# Substitutions in a minibinder against a bacterial histidine phosphatase family protein

Target sequence: MSAARRAKTLYLFRHAKSSWDDPSLSDFDRPLNKRGEKAAPLMGKVMRARDVCPSVVLCSPSKRTRQTARMALKKAGLDEAEIVFEKGLYLATTGGLIDIIKNVDELLNSAMLIGHNPGLSELVYLLTGVEEAFPTAALACIRLNIAHWKDVKTGCGKMEWIVRPREIVR

Starting binder: QRALSRAFRRRLRRALERFLRRVLRRIGAGPDSPAALRRAFRRFLERVLEYVPEEDAEDAEEYLEDLFALQAAQALQ

Folding the sequences together gives this model.
């Protein structure tokens, strides 16, 4: 009980593979490609199997992150209508990500951020000290040894697990 | 799985930076510049990946795509 009260759970979810087929689209509007459309719901099944149920889901509003979130949460059995779109997540720097984490409602014990590299992969390293490959559709669970979201800082996290779509055995 | 080595990431980043300087100078400012830059990037990416080991190709591709998205947004402002 006391360890849980001093711990926050942070899920980091990188959008699935996006398309470059239409060069007239802005970066914000680039959709998933067919491979990404398969990977996103697959990662939703991972969320379900691991009982991933974040208290809040914060998502970058770009097309590729919206598609990823919707497809994954639907398969996870989570309510996609409750996704909070956060403009600051779009191509966020590591510092911007930290600022968003610090502002998570203190009553919540878990949060998921759905966003982009290199900010997400750099954040994983900053929090845990471990360099992990963080490809498209990667999902990480990080236990933060903090009592308050505002206390998030370098080295405060331990990687509980990470799943990449290419690692999933059928 | 471990990330690409830092040395390899630096080489990829430098290649992208050289590409961006050259192409932005060539295409200039205009209504078609963003699309032209993205088409040029796709060709650059295909060429670079020919010289990347197969086991690193997916990670290298995604790394370059991420950097392009970030740096091109800044360059086209």
């Amino acid at each position: 009980m006391s360890a849980a009260r001093r711990a926050k759970t942070l899920y980091l979810f990188r959008h699935a593979k996006s398309s470059w087929d239409d060069p007239s689209l802005s970066d914000f509007d680039r959709p998933l490609n067919k491979r990404g459309e398969k990977a996103a719901p697959l990662m939703g099944k991972v969320m379900r199997a691991r009982d991933v149920c974040p208290s809040v889901v914060l998502c970058s509003p770009s097309k590729r992150t919206r598609q990823t979130a919707r497809m994954a949460l639907k398969k996870a059995g989570l309510d996609e209508a409750e996704i909070v779109f956060e403009k600051g997540l779009y191509l966020a720097t590591t510092g911007g990500l930290i600022d968003i984490i610090k502002n998570v409602d203190e009553l919540l014990n878990s949060a998921m951020l759905i966003g982009h590299n290199p900010g997400l992969s750099e954040l994983v390293y900053l929090l845990t000290g471990v360099e992990e490959a963080f490809p498209t559709a990667a999902l990480a669970c990080i236990r933060l040894n903090i009592a308050h979201w505002k206390d998030v800082k370098t080295g405060c996290g331990k990687m509980e697990w990470i799943v990449r779509p290419r690692e999933i055995v059928r | 799985q471990r990330a690409l080595s830092r040395a390899f990431r630096r080489r990829l980043r430098r290649a992208l930076e050289r590409f961006l300087r050259r192409v932005l100078r060539r295409i200039g400012a205009g209504p078609d510049s963003p699309a032209a830059l993205r088409r040029a990037f796709r060709r650059f990416l295909e060429r670079v990946l020919e010289y990347v080991p197969e086991e690193d190709a997916e990670d290298a591709e995604e790394y370059l795509e991420d950097l392009f998205a970030l740096q091109a947004a800044q360059a086209l402002q």

All structures here, and every verdict on whether binding rises, falls or holds, come from computation rather than measurement.

## Helix 3 and the N-terminal loop

Binder E58, in helix 3, forms salt bridges with target R35 and R166. If I introduce E58D, does predicted binding go down?

Result: Yes, it drops. D58 keeps R35 but loses R166, probably because aspartate has a shorter reach. The starting design remains the running best.

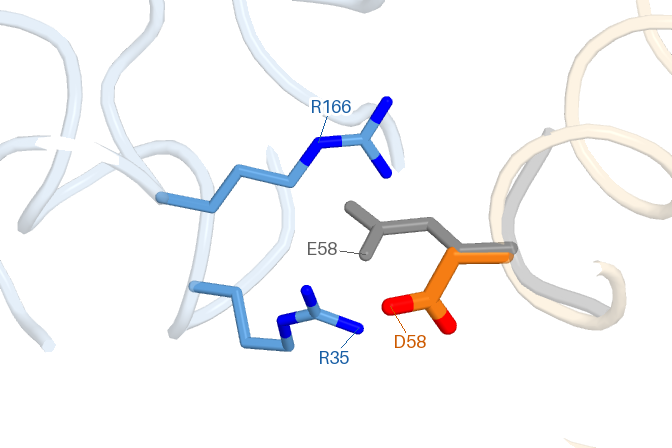
E58D beside target R35 and R166, with the old side chain gray, the new one orange and target residues blue. These views use one predicted model apiece and draw its polar contacts as dashes; the discussion ignores those that don't recur across predictions.

Binder A3, in the N-terminal loop, grazes target E131, E132 and A133. Does A3Y tend to improve or spoil predicted binding?

Result: It tends to spoil it, so A3 stays. Y3 rests against target A133, but its large ring may be awkward to accommodate.

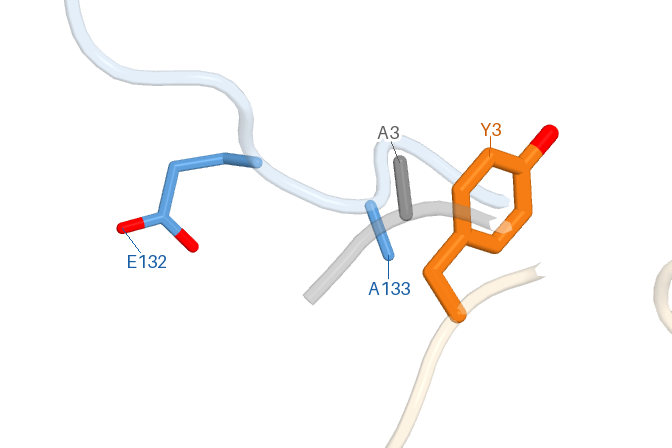
A3Y beside target E132 and A133.

Binder L70, in helix 3, lies against target P118. How should L70V rank against the running best in predicted binding?

Result: Above it, and L70V is carried forward. V70 contacts target L91 instead, suggesting that a shorter hydrophobic side chain fits better beside that leucine.

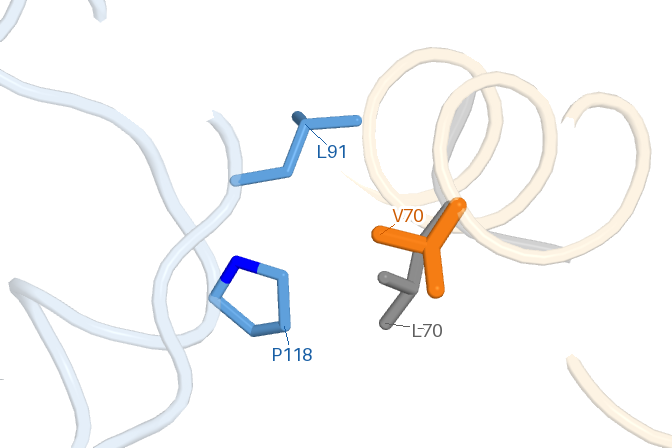
L70V beside target L91 and P118.

## Helices 2 and 3 along the target's loops

Binder L45, in helix 2, has no lasting target contact. With L45R, does predicted binding fall?

Result: No, it rises, and L45R joins the running best. R45 only brushes target W20. Binder R42 gains hydrogen bonds to the backbone of target W20 and D21 and contact with P23, while binder A35 loses P23. The benefit may be indirect, although these R42 contacts do not persist in later models.

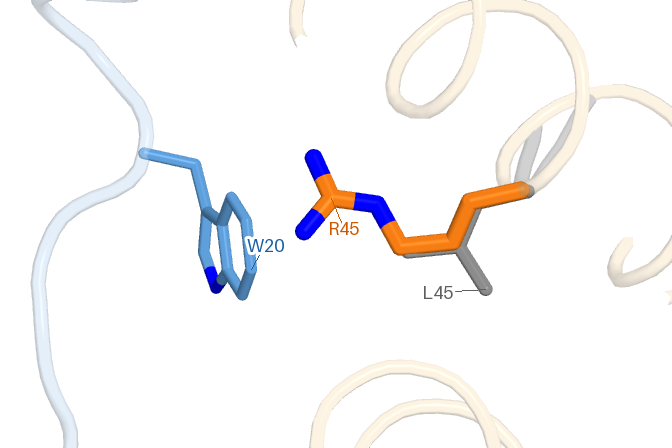
L45R beside target W20.

In helix 3, binder A69 grazes target D27 and L91, while binder A73 makes no consistent contact. Do A69S and A73N together improve or spoil predicted binding?

Result: They improve it, and both are kept. S69 hydrogen-bonds to target D27 and R30, and N73 lies against L91. A small hydroxyl plausibly suits those charged partners, but neither substitution is tested alone, so the credit belongs to the pair.

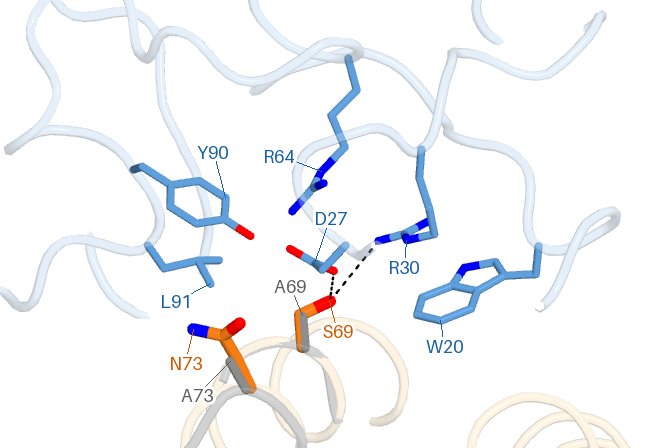
A69S and A73N amid target W20, D27, R30, R64, Y90 and L91.

Binder A35, in helix 2, touches target P23 in the current model, and binder E58 bridges target R35 and R166. Where should a design with A35E and E58D rank in predicted binding?

Result: Level with the running best, so neither is kept. E35 contacts target P23 and S24, D58 only skims both arginines, and binder R38 loses target S26. The contacts do not explain why E58D carries no evident cost here.

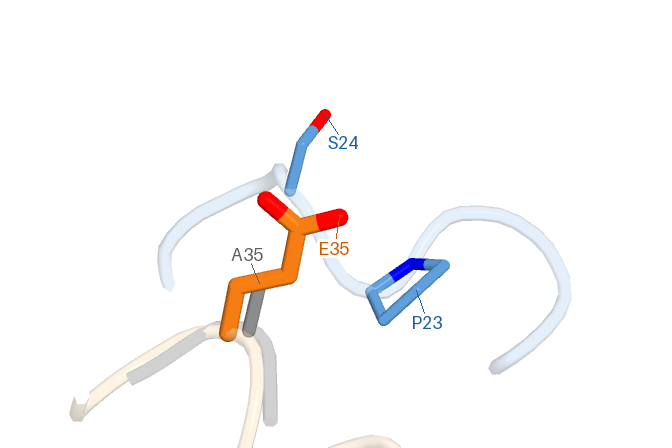
A35E beside target P23 and S24.

If I introduce only A35E, replacing the binder alanine against target P23, does predicted binding go down?

Result: No, it holds steady, and A35 stays. E35 again adds target S24, while binder N73 loses target L91. Glutamate gains no salt bridge, which may be why it offers little.

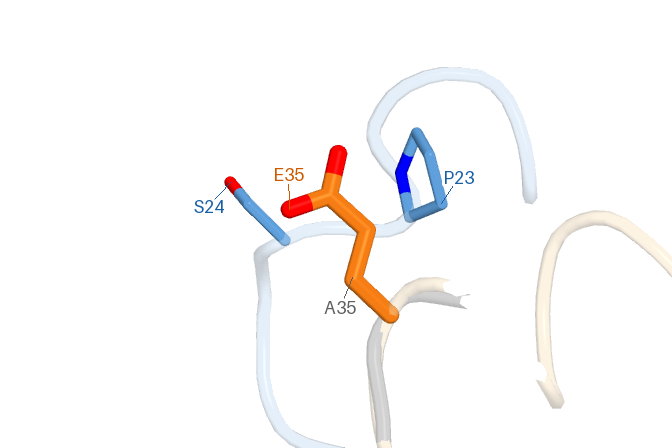
A35E alone beside target P23 and S24.

Binder Y63, in helix 3, has no regular target partner. Does Y63W help or harm predicted binding?

Result: It seems to do neither and is not kept. W63 reaches target P118, but an added contact need not bring a net gain.

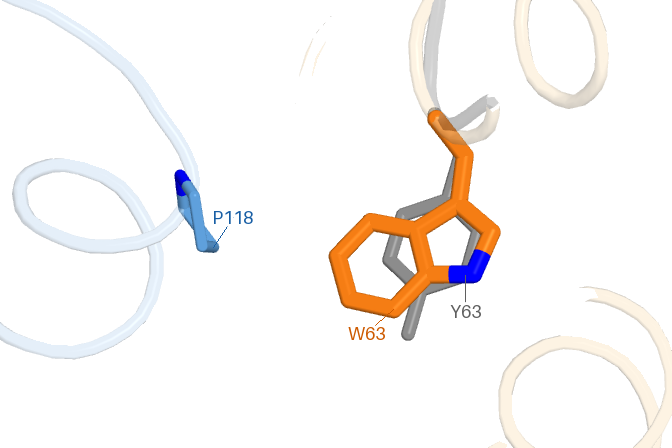
Y63W beside target P118.

## Charged side chains and their surroundings

Binder A3 lightly touches target E131 through A133, and binder E58 pairs with target R35 and R166. How should A3L with E58D rank in predicted binding?

Result: Below the running best, so both are discarded. L3 meets target E131 and A133, and D58 bridges only R166. Binder Q1 loses its backbone hydrogen bond with target A133, and binder D59 its salt bridge with target R166. Either substitution could be responsible.

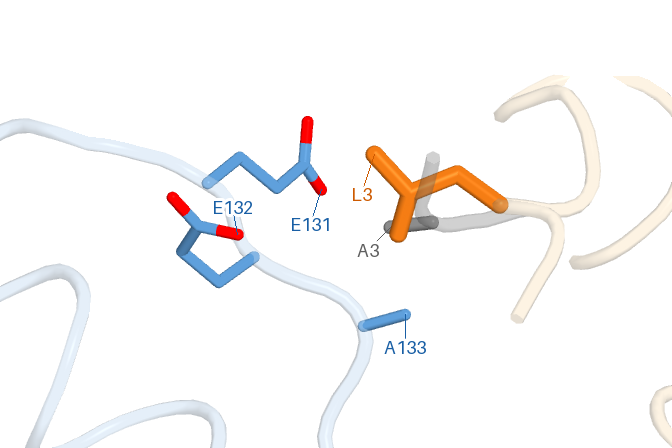
A3L beside target E131, E132 and A133.

Binder D66, in helix 3, forms a salt bridge with target R14 and sits against N117. With D66M, does predicted binding decline?

Result: Yes, steeply, and D66 stays. The design cannot be placed reliably on the target, so its contacts are unknown. Methionine's inability to balance the charge of target R14 is a likely cause.

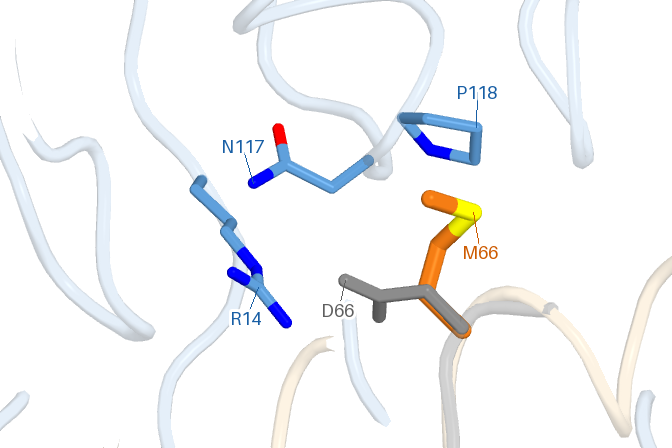
D66M, overlaid on the earlier design's pose, beside target R14, N117 and P118.

Binder R42, in helix 2, now leans on target W20. Does R42I improve or spoil predicted binding?

Result: Apparently neither, and R42 stays. I42 also contacts target W20, though binder R38 loses target S26. Nonpolar contact with the ring may be all this position needs.

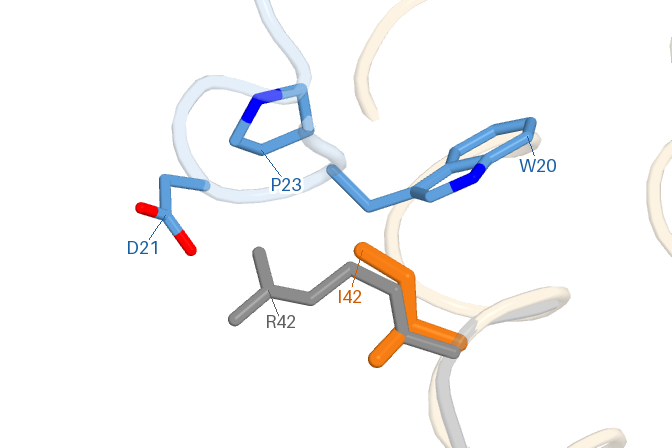
R42I beside target W20, D21 and P23.

Binder R11, in helix 1, has no stable target contact. Where should R11A rank in predicted binding?

Result: Level with the running best, which is unchanged. A11 has no stable contact either, so this side chain probably contributes little to the interface.

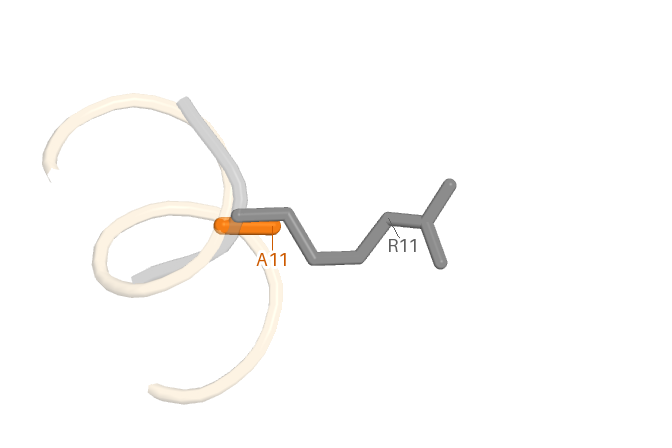
R11A, with no target residue close enough to be drawn.

Binder E62, in helix 3, forms salt bridges with target R14 and K17 and hydrogen-bonds to the side chain and backbone of T136. If I introduce E62Q, does predicted binding weaken?

Result: Yes, it drops, and E62 stays. Q62 keeps the hydrogen bonds to target T136 and adds contact with P135, but the salt bridges vanish. Since the shape is nearly unchanged, the missing charge is the likely cause.

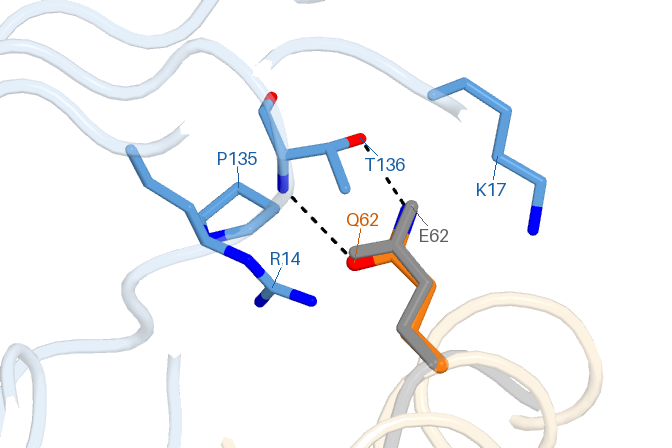
E62Q beside target R14, K17, P135 and T136.

## The N-terminal loop and the two later helices

Binder A3 sits at the fringe of target E131, E132 and A133. Does A3P help or harm predicted binding?

Result: It seems to do neither, and A3 is retained. P3 rests against target E131. Compact proline may fit more easily than tyrosine or leucine, though leucine is never tested alone.

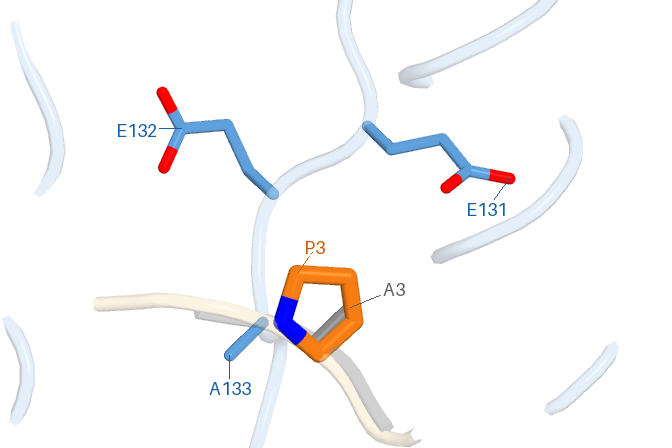
A3P beside target E131, E132 and A133.

Binder D66 pairs with target R14 and touches N117. How should D66N rank in predicted binding?

Result: Far below the running best, so it is rejected. No trustworthy bound arrangement emerges. Asparagine is about the size of aspartate but neutral, which points to charge as the requirement.

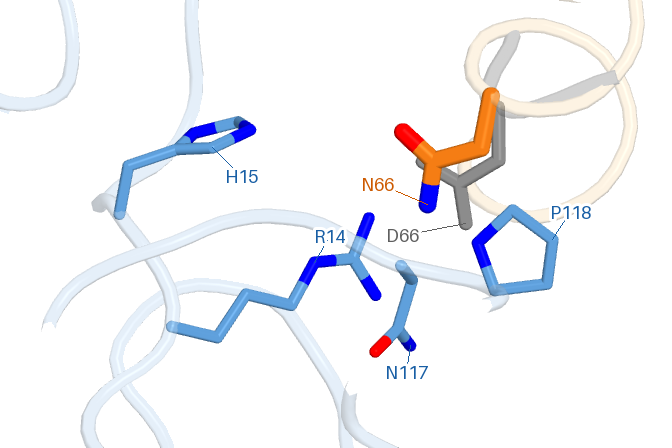
D66N, overlaid on the earlier design's pose, beside target R14, H15, N117 and P118.

Binder A35 touches target P23, while binder Q74, in helix 3, has no lasting contact. With A35E and Q74V, does predicted binding go down?

Result: No, it holds steady, and neither is kept. E35 contacts target P23 and S24, and V74 finds no partner. Binder R38 loses target S26 and binder N73 loses target L91, suggesting that those contacts contribute modestly.

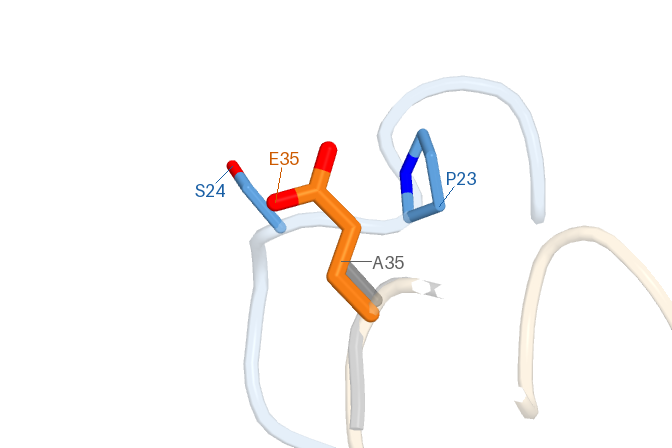
A35E beside target P23 and S24.

Does D66W, replacing the binder aspartate against target R14 and N117, improve or spoil predicted binding?

Result: It spoils it severely and is discarded. The model cannot settle how the design docks. Tryptophan removes the charge and may also crowd the site.

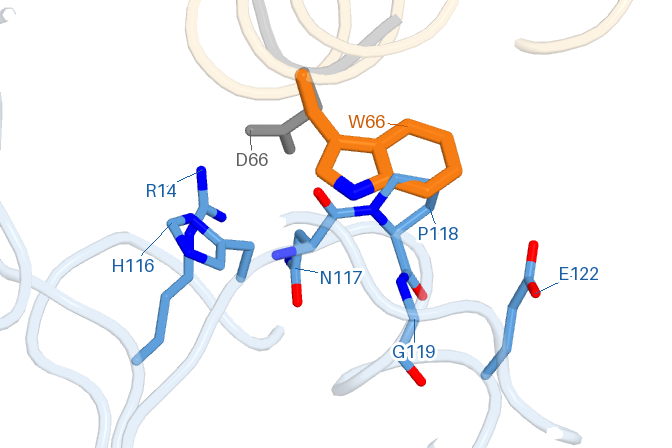
D66W, overlaid on the earlier design's pose, amid target R14, H116, N117, P118, G119 and E122.

Where should D66I, at the same binder position beside target R14 and N117, rank in predicted binding?

Result: Far below the running best, so D66 stays. The placement is again uncertain. Isoleucine, like every replacement tried here, lacks the negative charge that target R14 appears to need.

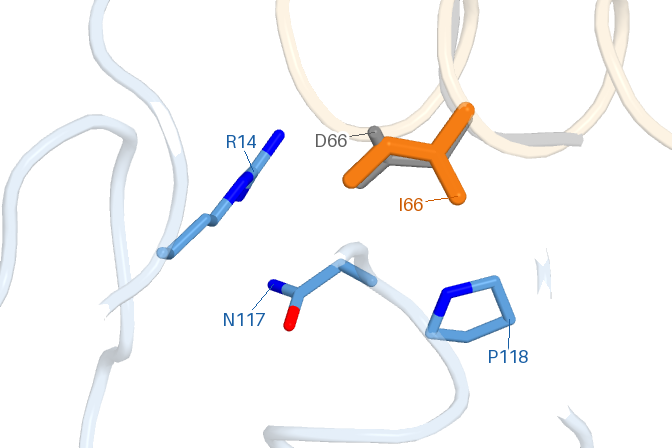
D66I, overlaid on the earlier design's pose, beside target R14, N117 and P118.

## What this target wants from a binder

The best design overall carries L45R, A69S, L70V and A73N. It is predicted to bind far better than the starting design, with a confidently modelled interface.

Final binder: QRALSRAFRRRLRRALERFLRRVLRRIGAGPDSPAALRRAFRRFRERVLEYVPEEDAEDAEEYLEDLFSVQANQALQ

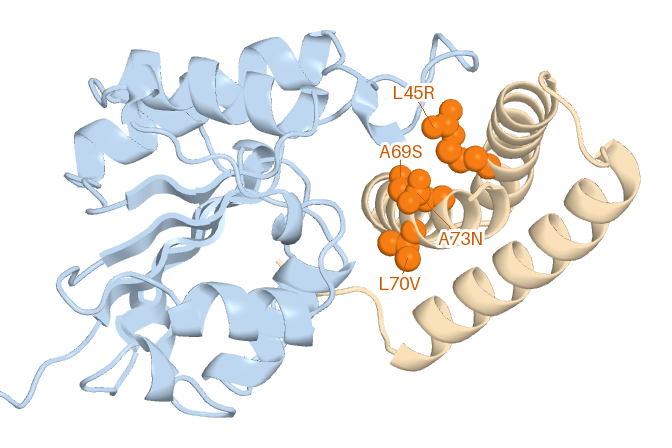
The whole final complex, with the target pale blue, the binder pale orange and side chains that differ from the start as orange spheres.

Above all, the predictions favor negative charge on helix 3: binder D66 against target R14, and binder E62 against target R14 and K17. Glutamate is the safer choice at binder position 58, where it reaches both target R35 and R166. Further along, they favor a small hydrophobic V70 beside target L91, and the pair of S69, bonding to target D27 and R30, and N73, touching L91. In helix 2 they favor arginine over leucine at position 45, for uncertain reasons.

Other modelled contacts go untested. Binder F41, E65 and F68 surround target W20, binder R38 and R39 meet target P23, and binder R6 and R9 bridge target E131. Binder D59 and E61 pair with target R166 and K17, respectively.

The substitutions tried at binder positions 11, 35, 42, 63 and 74 make little predicted difference. The predictions argue against a bulky ring at position 3, against neutralizing E62 and, most strongly, against removing the charge of D66.